# Swaps in a minibinder against the sensory rhodopsin transducer

The target was the bacterial sensory rhodopsin transducer.

Target sequence: MSDAIGCARWAIAAGHAPARSRGVEPAFTSHDRLCLLNAGAVLANVRVRVLYAAGAEVGPYRLSVAPRRMRHVRVNDLIFPEAIRLDEAYGLIVRSDQPVVVQFSRQDTRALMNAGMMTTAWPGID

Starting minibinder, the first reference: DEELKKQVKSLLKQLEKLEKDEDSSIEKKKATLLRYMRAVVMLDHEARKTNASKEIREILKEVVYLAYYLKIKYENQ

The two are predicted to dock like this:
């Protein structure tokens, strides 16, 4: 039985990256954030794929997380192979060659409010 | 459409200038690149929203490619 913390596969159904921000930057910058934790001893190579309501999936967007480290990645900053679509609903499929923990958050300042939300990703079950 | 085209071409030139920058620290180059990458996302959004011409979309692809190339280059330094 593995003592690993986290999973190799995750899904997030809740994507929506606001295009606009209101208020003083950076405290009031709208964004979706992918949060990754590598609690293991080996570099995690992470691949993210984006699924929109229609059309082909986009990806992989490649990321790495050093051993015993975390990364917070703004989904709004993903540009290769193409920029993430703003103001459109999307889902994420996250695959990693090492077990990782995945969480997801959004900050939305469009209404001159600093609205935040956080969700855990849904782990893949074999 | 002409304003969006000018903005996209300007961003491409800024990235080309960043590519040739031999004086700035790696930390400064990374910060500048991040700012440009965020501009790419906003211009792509505007291009989609206005159903921009094929010409503009092709220039945006060049911009994305160069920005990613620089990202990889600087991460290896």
């Amino acid at each position: 039985m593995s003592d690993a913390i986290g999973c190799a596969r995750w899904a997030i159904a809740a994507g929506h990256a606001p295009a606009r921000s209101r208020g003083v930057e950076p405290a009031f910058t709208s964004h979706d954030r992918l949060c990754l934790l590598n609690a293991g001893a080996v570099l995690a190579n992470v691949r993210v794929r984006v699924l929109y309501a229609a059309g082909a999936e986009v990806g992989p967007y490649r990321l790495s997380v050093a051993p015993r480290r975390m990364r917070h990645v703004r989904v709004n900053d993903l540009i290769f192979p193409e920029a993430i679509r703003l103001d459109e609903a999307y889902g994420l499929i996250v695959r990693s060659d090492q077990p990782v923990v995945v969480q997801f958050s959004r900050q939305d300042t469009r209404a001159l409010m600093n609205a935040g939300m956080m969700t855990t990703a849904w782990p893949g079950i074999d | 459409d002409e304003e969006l085209k000018k903005q996209v071409k300007s961003l491409l030139k800024q990235l080309e200038k960043l590519e040739k920058d031999e004086d700035s620290s790696i930390e400064k180059k990374k910060a500048t690149l991040l700012r440009y990458m965020r501009a790419v996302v906003m211009l792509d959004h505007e291009a989609r929203k206005t159903n921009a011409s094929k010409e503009i979309r092709e220039i945006l692809k060049e911009v994305v490619y160069l920005a990613y190339y620089l990202k990889i280059k600087y991460e290896n330094q």

All structures and binding outcomes described here were computed, and none was measured.

## Variant 1: M37I

M37, on binder helix 2, lay against target I79. With isoleucine there, predicted binding was essentially unchanged, and the starting design remained the reference. I37 touched target D77 as well as I79, so either hydrophobic side chain seemed to suit the site.

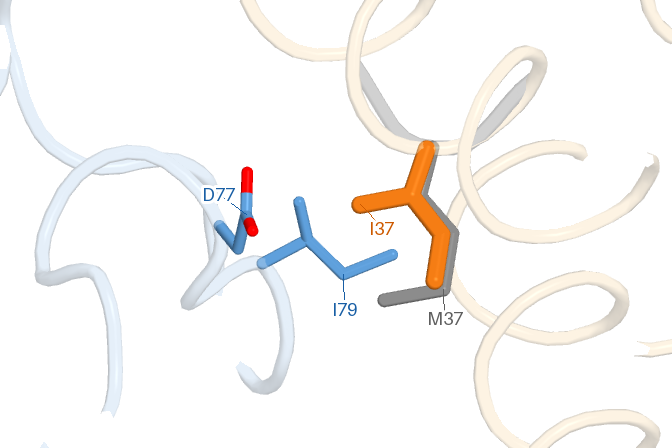
M37I beside target D77 and I79, with the old side chain gray, the new one orange and target residues blue. These views use one predicted model apiece and draw its polar contacts as dashes; the description keeps to bonds found in a majority of the models.

## Variant 2: R48D and Y65M

R48 on helix 2 formed a salt bridge with target E82 and rested against the like-charged target R85, while Y65 on helix 3 touched target F80. The modelled interaction got much weaker, and the binder could not be placed reliably. Aspartate may have been repelled by E82, but the two swaps were not separated.

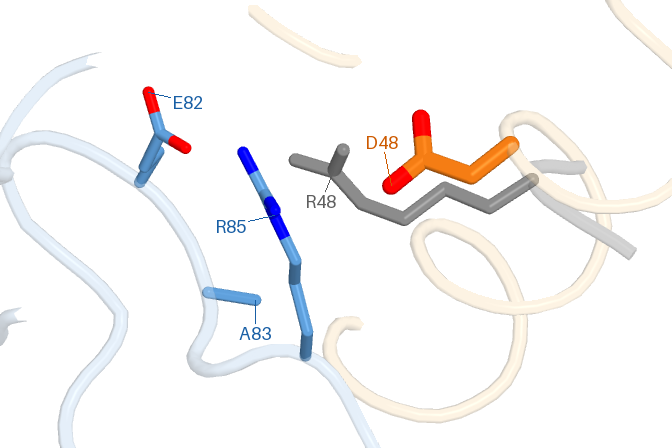
R48D with target E82, A83 and R85.

## Variant 3: V41L and V64Y

Both valines met hydrophobic target residues: V41 on helix 2 touched L86, and V64 on helix 3 touched F80. The predicted effect was strongly negative. No dependable pose emerged, so crowding by the much larger tyrosine at 64 was only one possible cause.

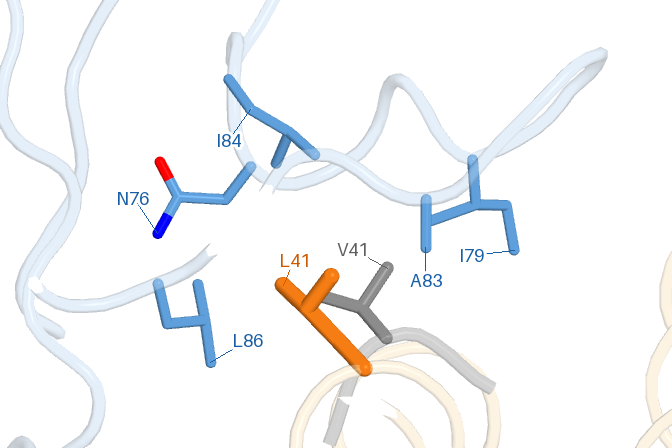
V41L among target N76, I79, A83, I84 and L86.

## Variant 4: V64I

This swap added a carbon to the valine facing target F80. It left predicted binding about where it had been and was not kept. I64 still lay against F80, suggesting room for a slightly larger branched side chain but no reward for it.

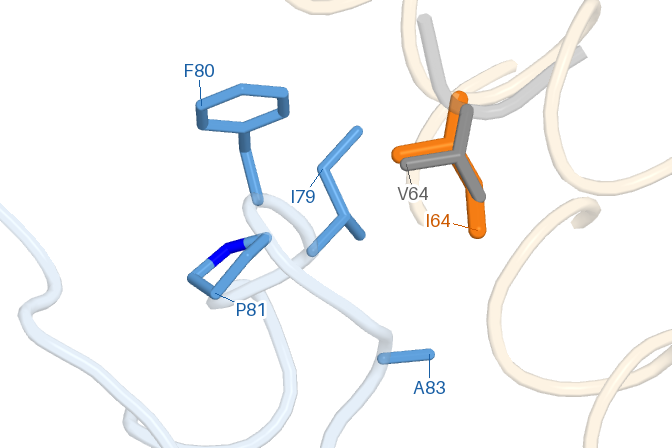
V64I near target I79, F80, P81 and A83.

## Variant 5: V41M and R48T

Methionine replaced the valine against target L86, and threonine replaced the arginine that reached target E82 and R85. Predicted binding was far weaker, with no trustworthy placement of the binder. Short, neutral threonine cannot form the E82 salt bridge, a plausible cost, although M41 may have contributed.

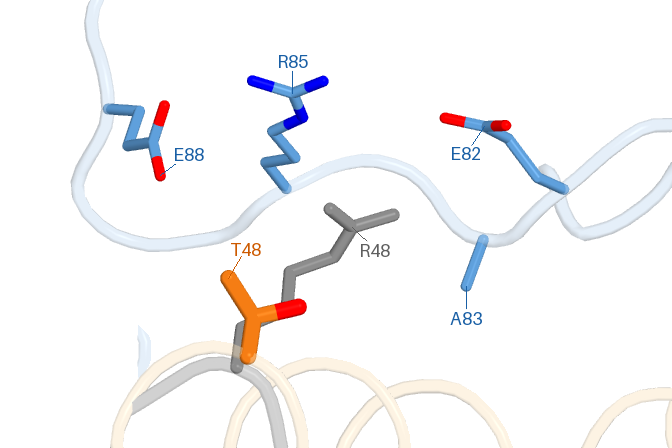
R48T, laid onto the reference pose, with target E82, A83, R85 and E88.

## Variant 6: V64I and Y65F

These helix 3 neighbours both touched target F80. The predicted effect was about neutral, and the reference stood. I64 kept its contact while F65 only grazed F80, which suggested that neither the tyrosine hydroxyl nor close packing at 65 was essential.

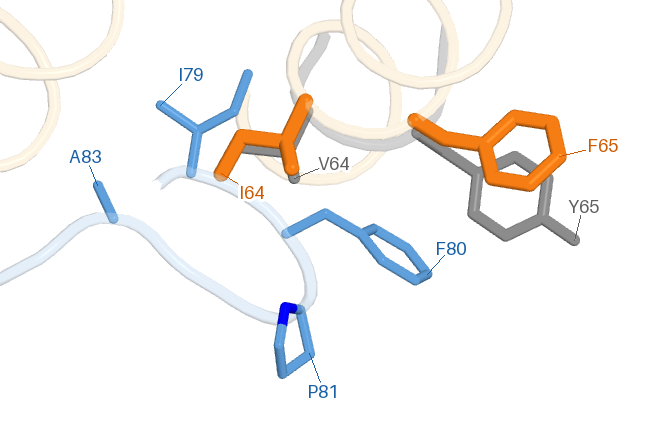
V64I and Y65F with target I79, F80, P81 and A83.

## Variant 7: R38Y

R38 on helix 2 made a salt bridge with target D77 while lying against the positively charged target R74. Tyrosine reduced predicted binding and left the pose uncertain. Losing the charge pair probably cost more than any relief from repulsion by R74 returned.

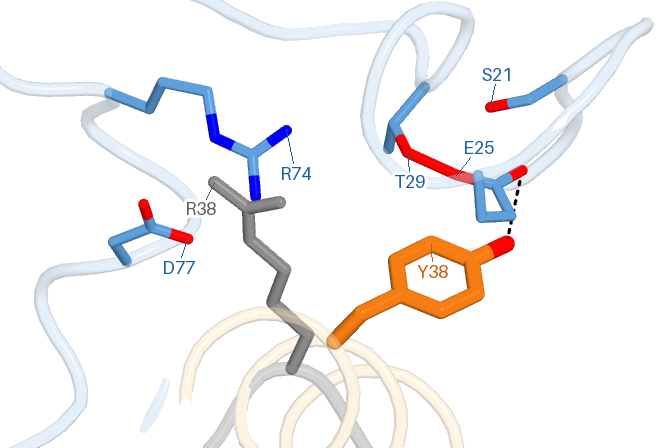
R38Y with target S21, E25, T29, R74 and D77.

## Variant 8: L34K and H45R

On helix 2, L34 only brushed target D77, and H45 sat against target A19, L86 and D87. The modelled interaction got weaker. Without a reliable pose, the cause stayed unclear, but nearby target aspartates were evidently not enough to make this pair of added positive charges useful.

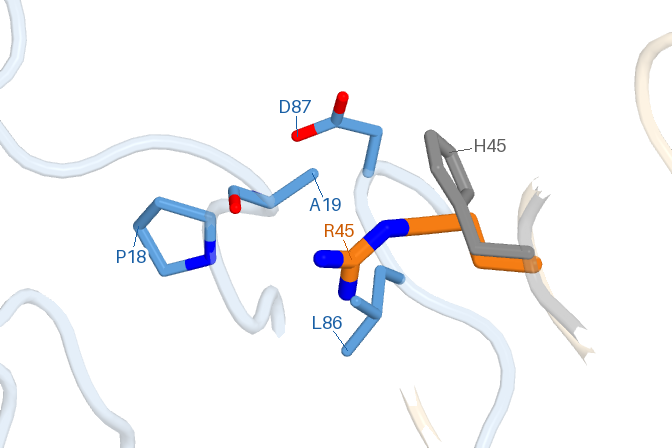
H45R, laid onto the reference pose, with target P18, A19, L86 and D87.

## Variant 9: M37K and D44L

M37 touched target I79, and D44, two turns along helix 2, touched target A83. Predicted binding was sharply reduced, and no convincing arrangement of the complex appeared. A charge beside hydrophobic I79 may have been unfavorable, or leucine may have fitted poorly against A83.

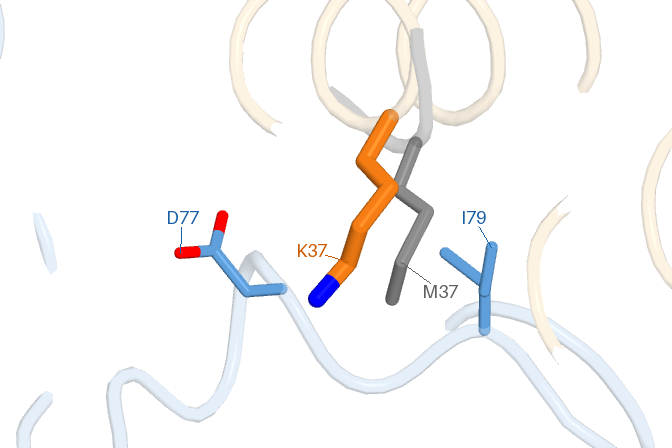
M37K beside target D77 and I79.

## Variant 10: V41Y and Y68H

V41 rested on target L86, and Y68 on helix 3 rested on target F80. Predicted binding was improved, and this variant became the reference.

Y41 reached target N76 as well as L86, and H68 stayed against F80. Elsewhere, binder M37 gained contact with target D77, binder V40 met target I79, and binder E75 formed a salt bridge with target R71. Binder R38 lost its contacts with target R74 and D77, including the salt bridge. Tyrosine, a ring with a polar tip, may suit the mixed surface of L86 and N76, though neither swap was tested alone.

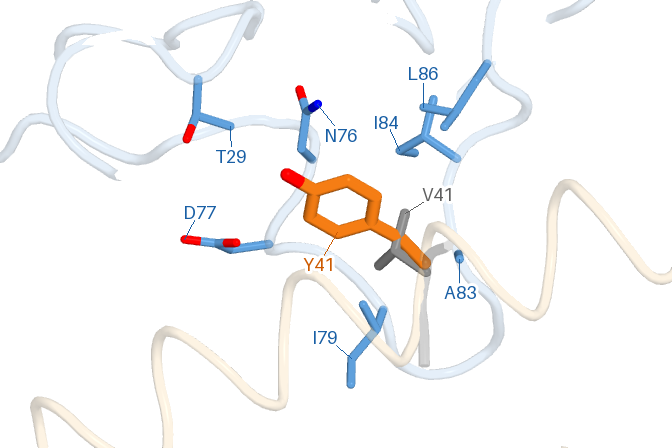
V41Y among target residues including N76, I79 and L86.

## Variant 11: M37I

In the new reference, M37 touched target D77 and I79. The predicted effect of isoleucine was positive, and the swap was carried forward. I37 had the same partners, so the contacts did not explain the gain. Since this swap had been neutral in the starting design, the stiffer, branched side chain may have fitted the rearranged interface better.

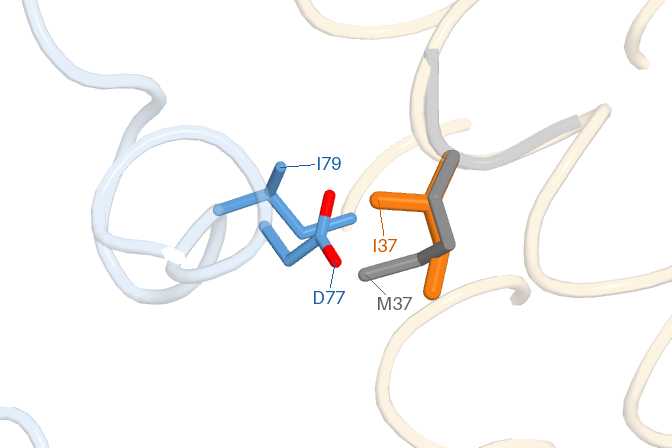
M37I with target D77 and I79.

## Variant 12: M42L

M42 on helix 2 made only glancing contact with target A19 and L86. Leucine left the modelled interaction about as strong as before and was not adopted. It skimmed the same residues, consistent with a peripheral position.

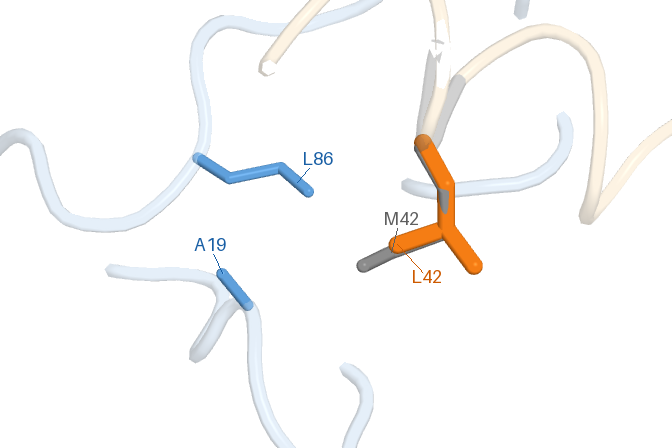
M42L near target A19 and L86.

## Variant 13: L34Y and I59L

L34 scarcely reached target D77, and I59 on helix 3 had no consistent target contact. The modelled interaction got stronger, and both swaps entered the reference. Y34 settled against D77, while L59 still had no stable partner on the target. The longer reach of tyrosine was the likelier explanation, but an effect of L59 within the binder could not be excluded.

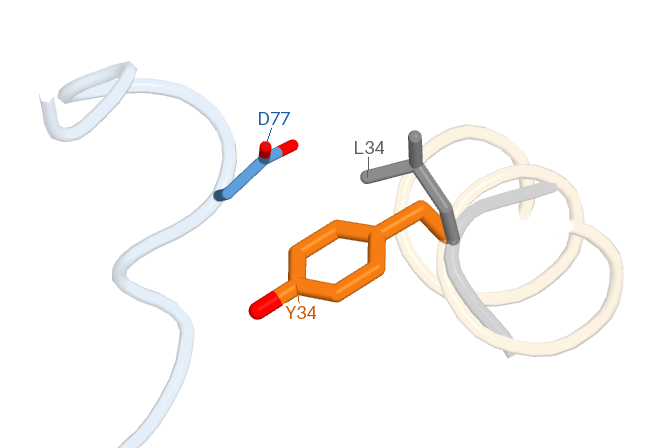
L34Y beside target D77.

## Variant 14: D44T

D44 lay against target A83. Predicted binding was about unchanged with threonine, so aspartate stayed. T44 made the same contact, suggesting that a small side chain served here with or without a negative charge.

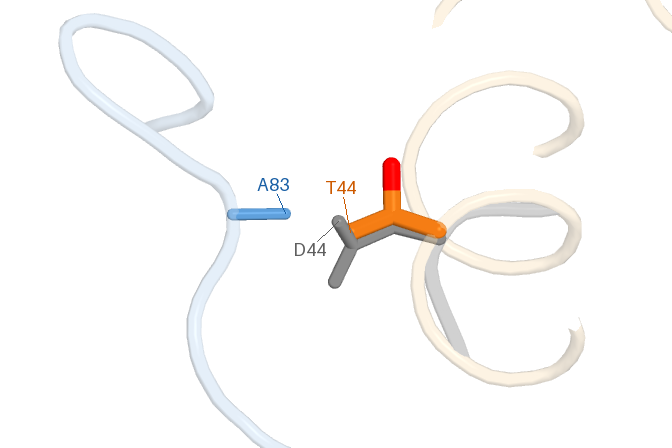
D44T beside target A83.

## Variant 15: V64A

By this point V64 touched both I79 and F80 of the target. Shortening it to alanine made predicted binding weaker. A64 kept I79 but no longer reached F80. Alongside the neutral isoleucine result, this suggested that the position needed enough hydrophobic bulk to meet the phenyl ring.

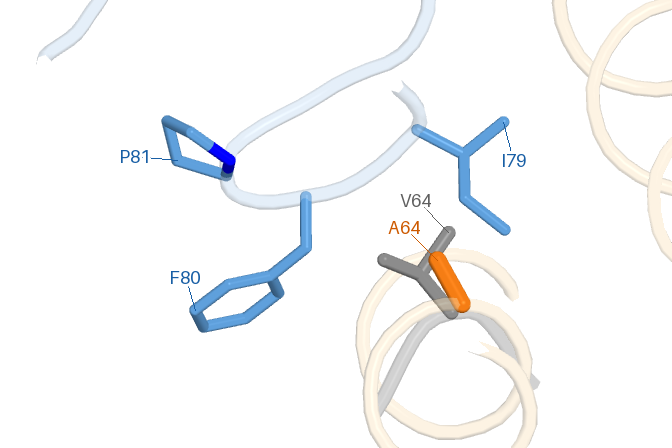
V64A with target I79, F80 and P81.

## Variant 16: R38H and Y41V

In the reference, R38 now formed a salt bridge with target E25 and touched target T29, while Y41 spanned target N76, I79 and L86. The swaps had a large negative predicted effect. H38 hydrogen-bonded to E25 but lost the salt bridge and the T29 contact, and V41 retained only L86. Weaker charge pairing and reduced packing could both have contributed.

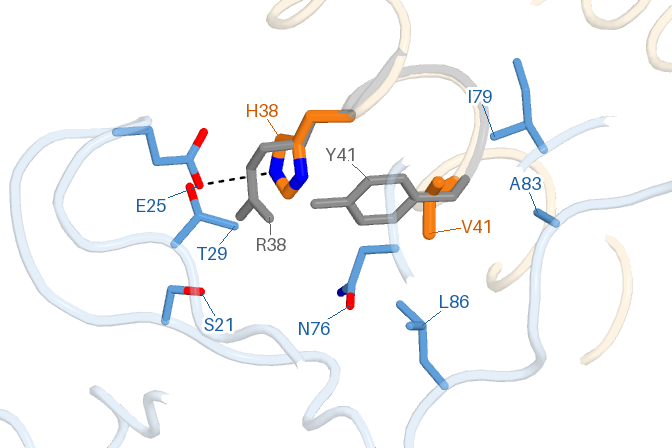
R38H and Y41V with target residues including E25, T29, N76, I79 and L86.

## Variant 17: K13Q

K13 on helix 1 had no lasting contact with the target. The predicted effect was roughly neutral, and the reference was retained. Q13 did not engage the target either, which probably explained why removing the charge mattered little.

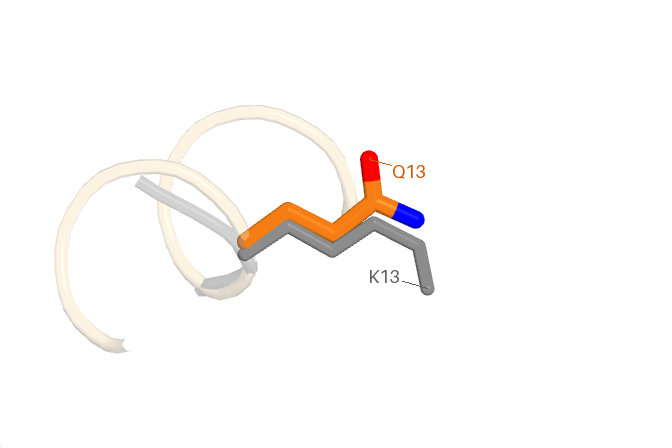
K13Q, with no target residue near enough to be drawn.

## Variant 18: R38K and R48P

Both arginines made salt bridges, R38 with target E25 and R48 with target E82. Predicted binding was greatly reduced, and the binder adopted a different pose. K38 paired with target D77 instead, and P48 had no persistent target contact. Proline removed the charge and may have distorted helix 2, although its share could not be separated from that of K38.

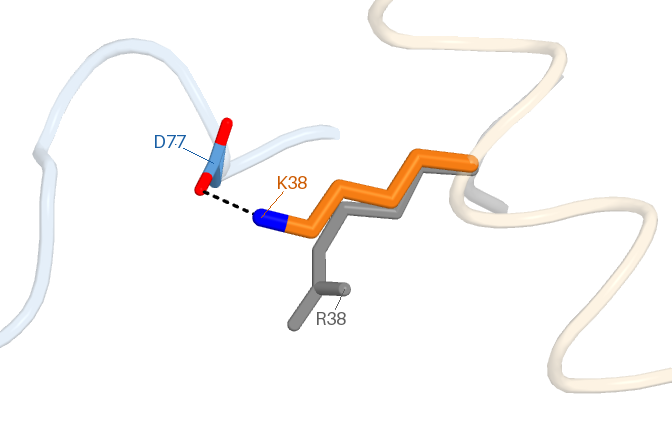
R38K with target D77, the reference binder laid onto the new pose.

## Variant 19: I37K and Y41L

I37 touched target D77 and I79, and Y41 covered target N76, I79 and L86. The modelled interaction became far weaker.

K37 kept only I79, forming no salt bridge with D77, and L41 kept N76 and L86 but lost I79. On helix 3, V64 lost target I79, binder K71 lost its hydrogen bond to the target D77 backbone, and binder E75 lost its salt bridge with target R71. New contacts from binder Y34 to target P26 and binder H45 to target D87 did not compensate. Poorer packing around I79, from either swap or both, may have loosened helix 3 from the target.

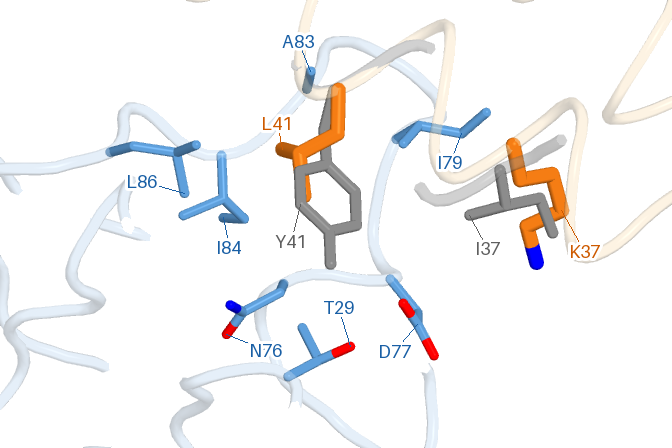
I37K and Y41L with target residues including N76, D77, I79 and L86.

## The best design

Variant 13 was the best overall, with predicted binding far stronger than at the start. It carried L34Y, M37I, V41Y, I59L and Y68H, and its interface was modelled with confidence.

Final sequence: DEELKKQVKSLLKQLEKLEKDEDSSIEKKKATLYRYIRAVYMLDHEARKTNASKEIRELLKEVVYLAHYLKIKYENQ

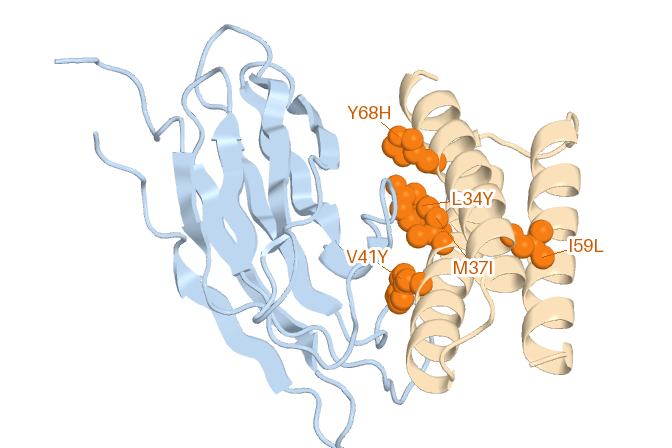
The whole final complex, with the target pale blue, the binder pale orange and side chains that differ from the start as orange spheres.

## What this target wanted from a binder

The predictions favored hydrophobic packing from binder helices 2 and 3 onto the target loop residues I79, F80 and L86. On helix 2, this meant isoleucine at 37 and valine at 40 against I79, with tyrosine at 41 spanning target N76, I79 and L86. Tyrosine at 34 met target D77, and histidine at 45 met target A19 and L86. On helix 3, valine or isoleucine at 64 and histidine at 68 met F80. Of the retained swaps, only M37I was shown to help by itself, and only once Y41 and H68 were present.

Around that patch, the predictions favored long, charged side chains with complementary partners: binder R38 with target E25, binder R48 with target E82, and binder E75 with target R71. Binder K71 added a hydrogen bond to the target D77 backbone. Binder positions 13, 42, 44 and 65 tolerated mild swaps.

The clearest things to avoid were alanine at 64 and tyrosine at 38, each of which reduced predicted binding alone. Every variant that replaced R48 or put lysine at 37 was predicted to bind far more weakly, as was the one with tyrosine at 64, although each of those also carried a second swap.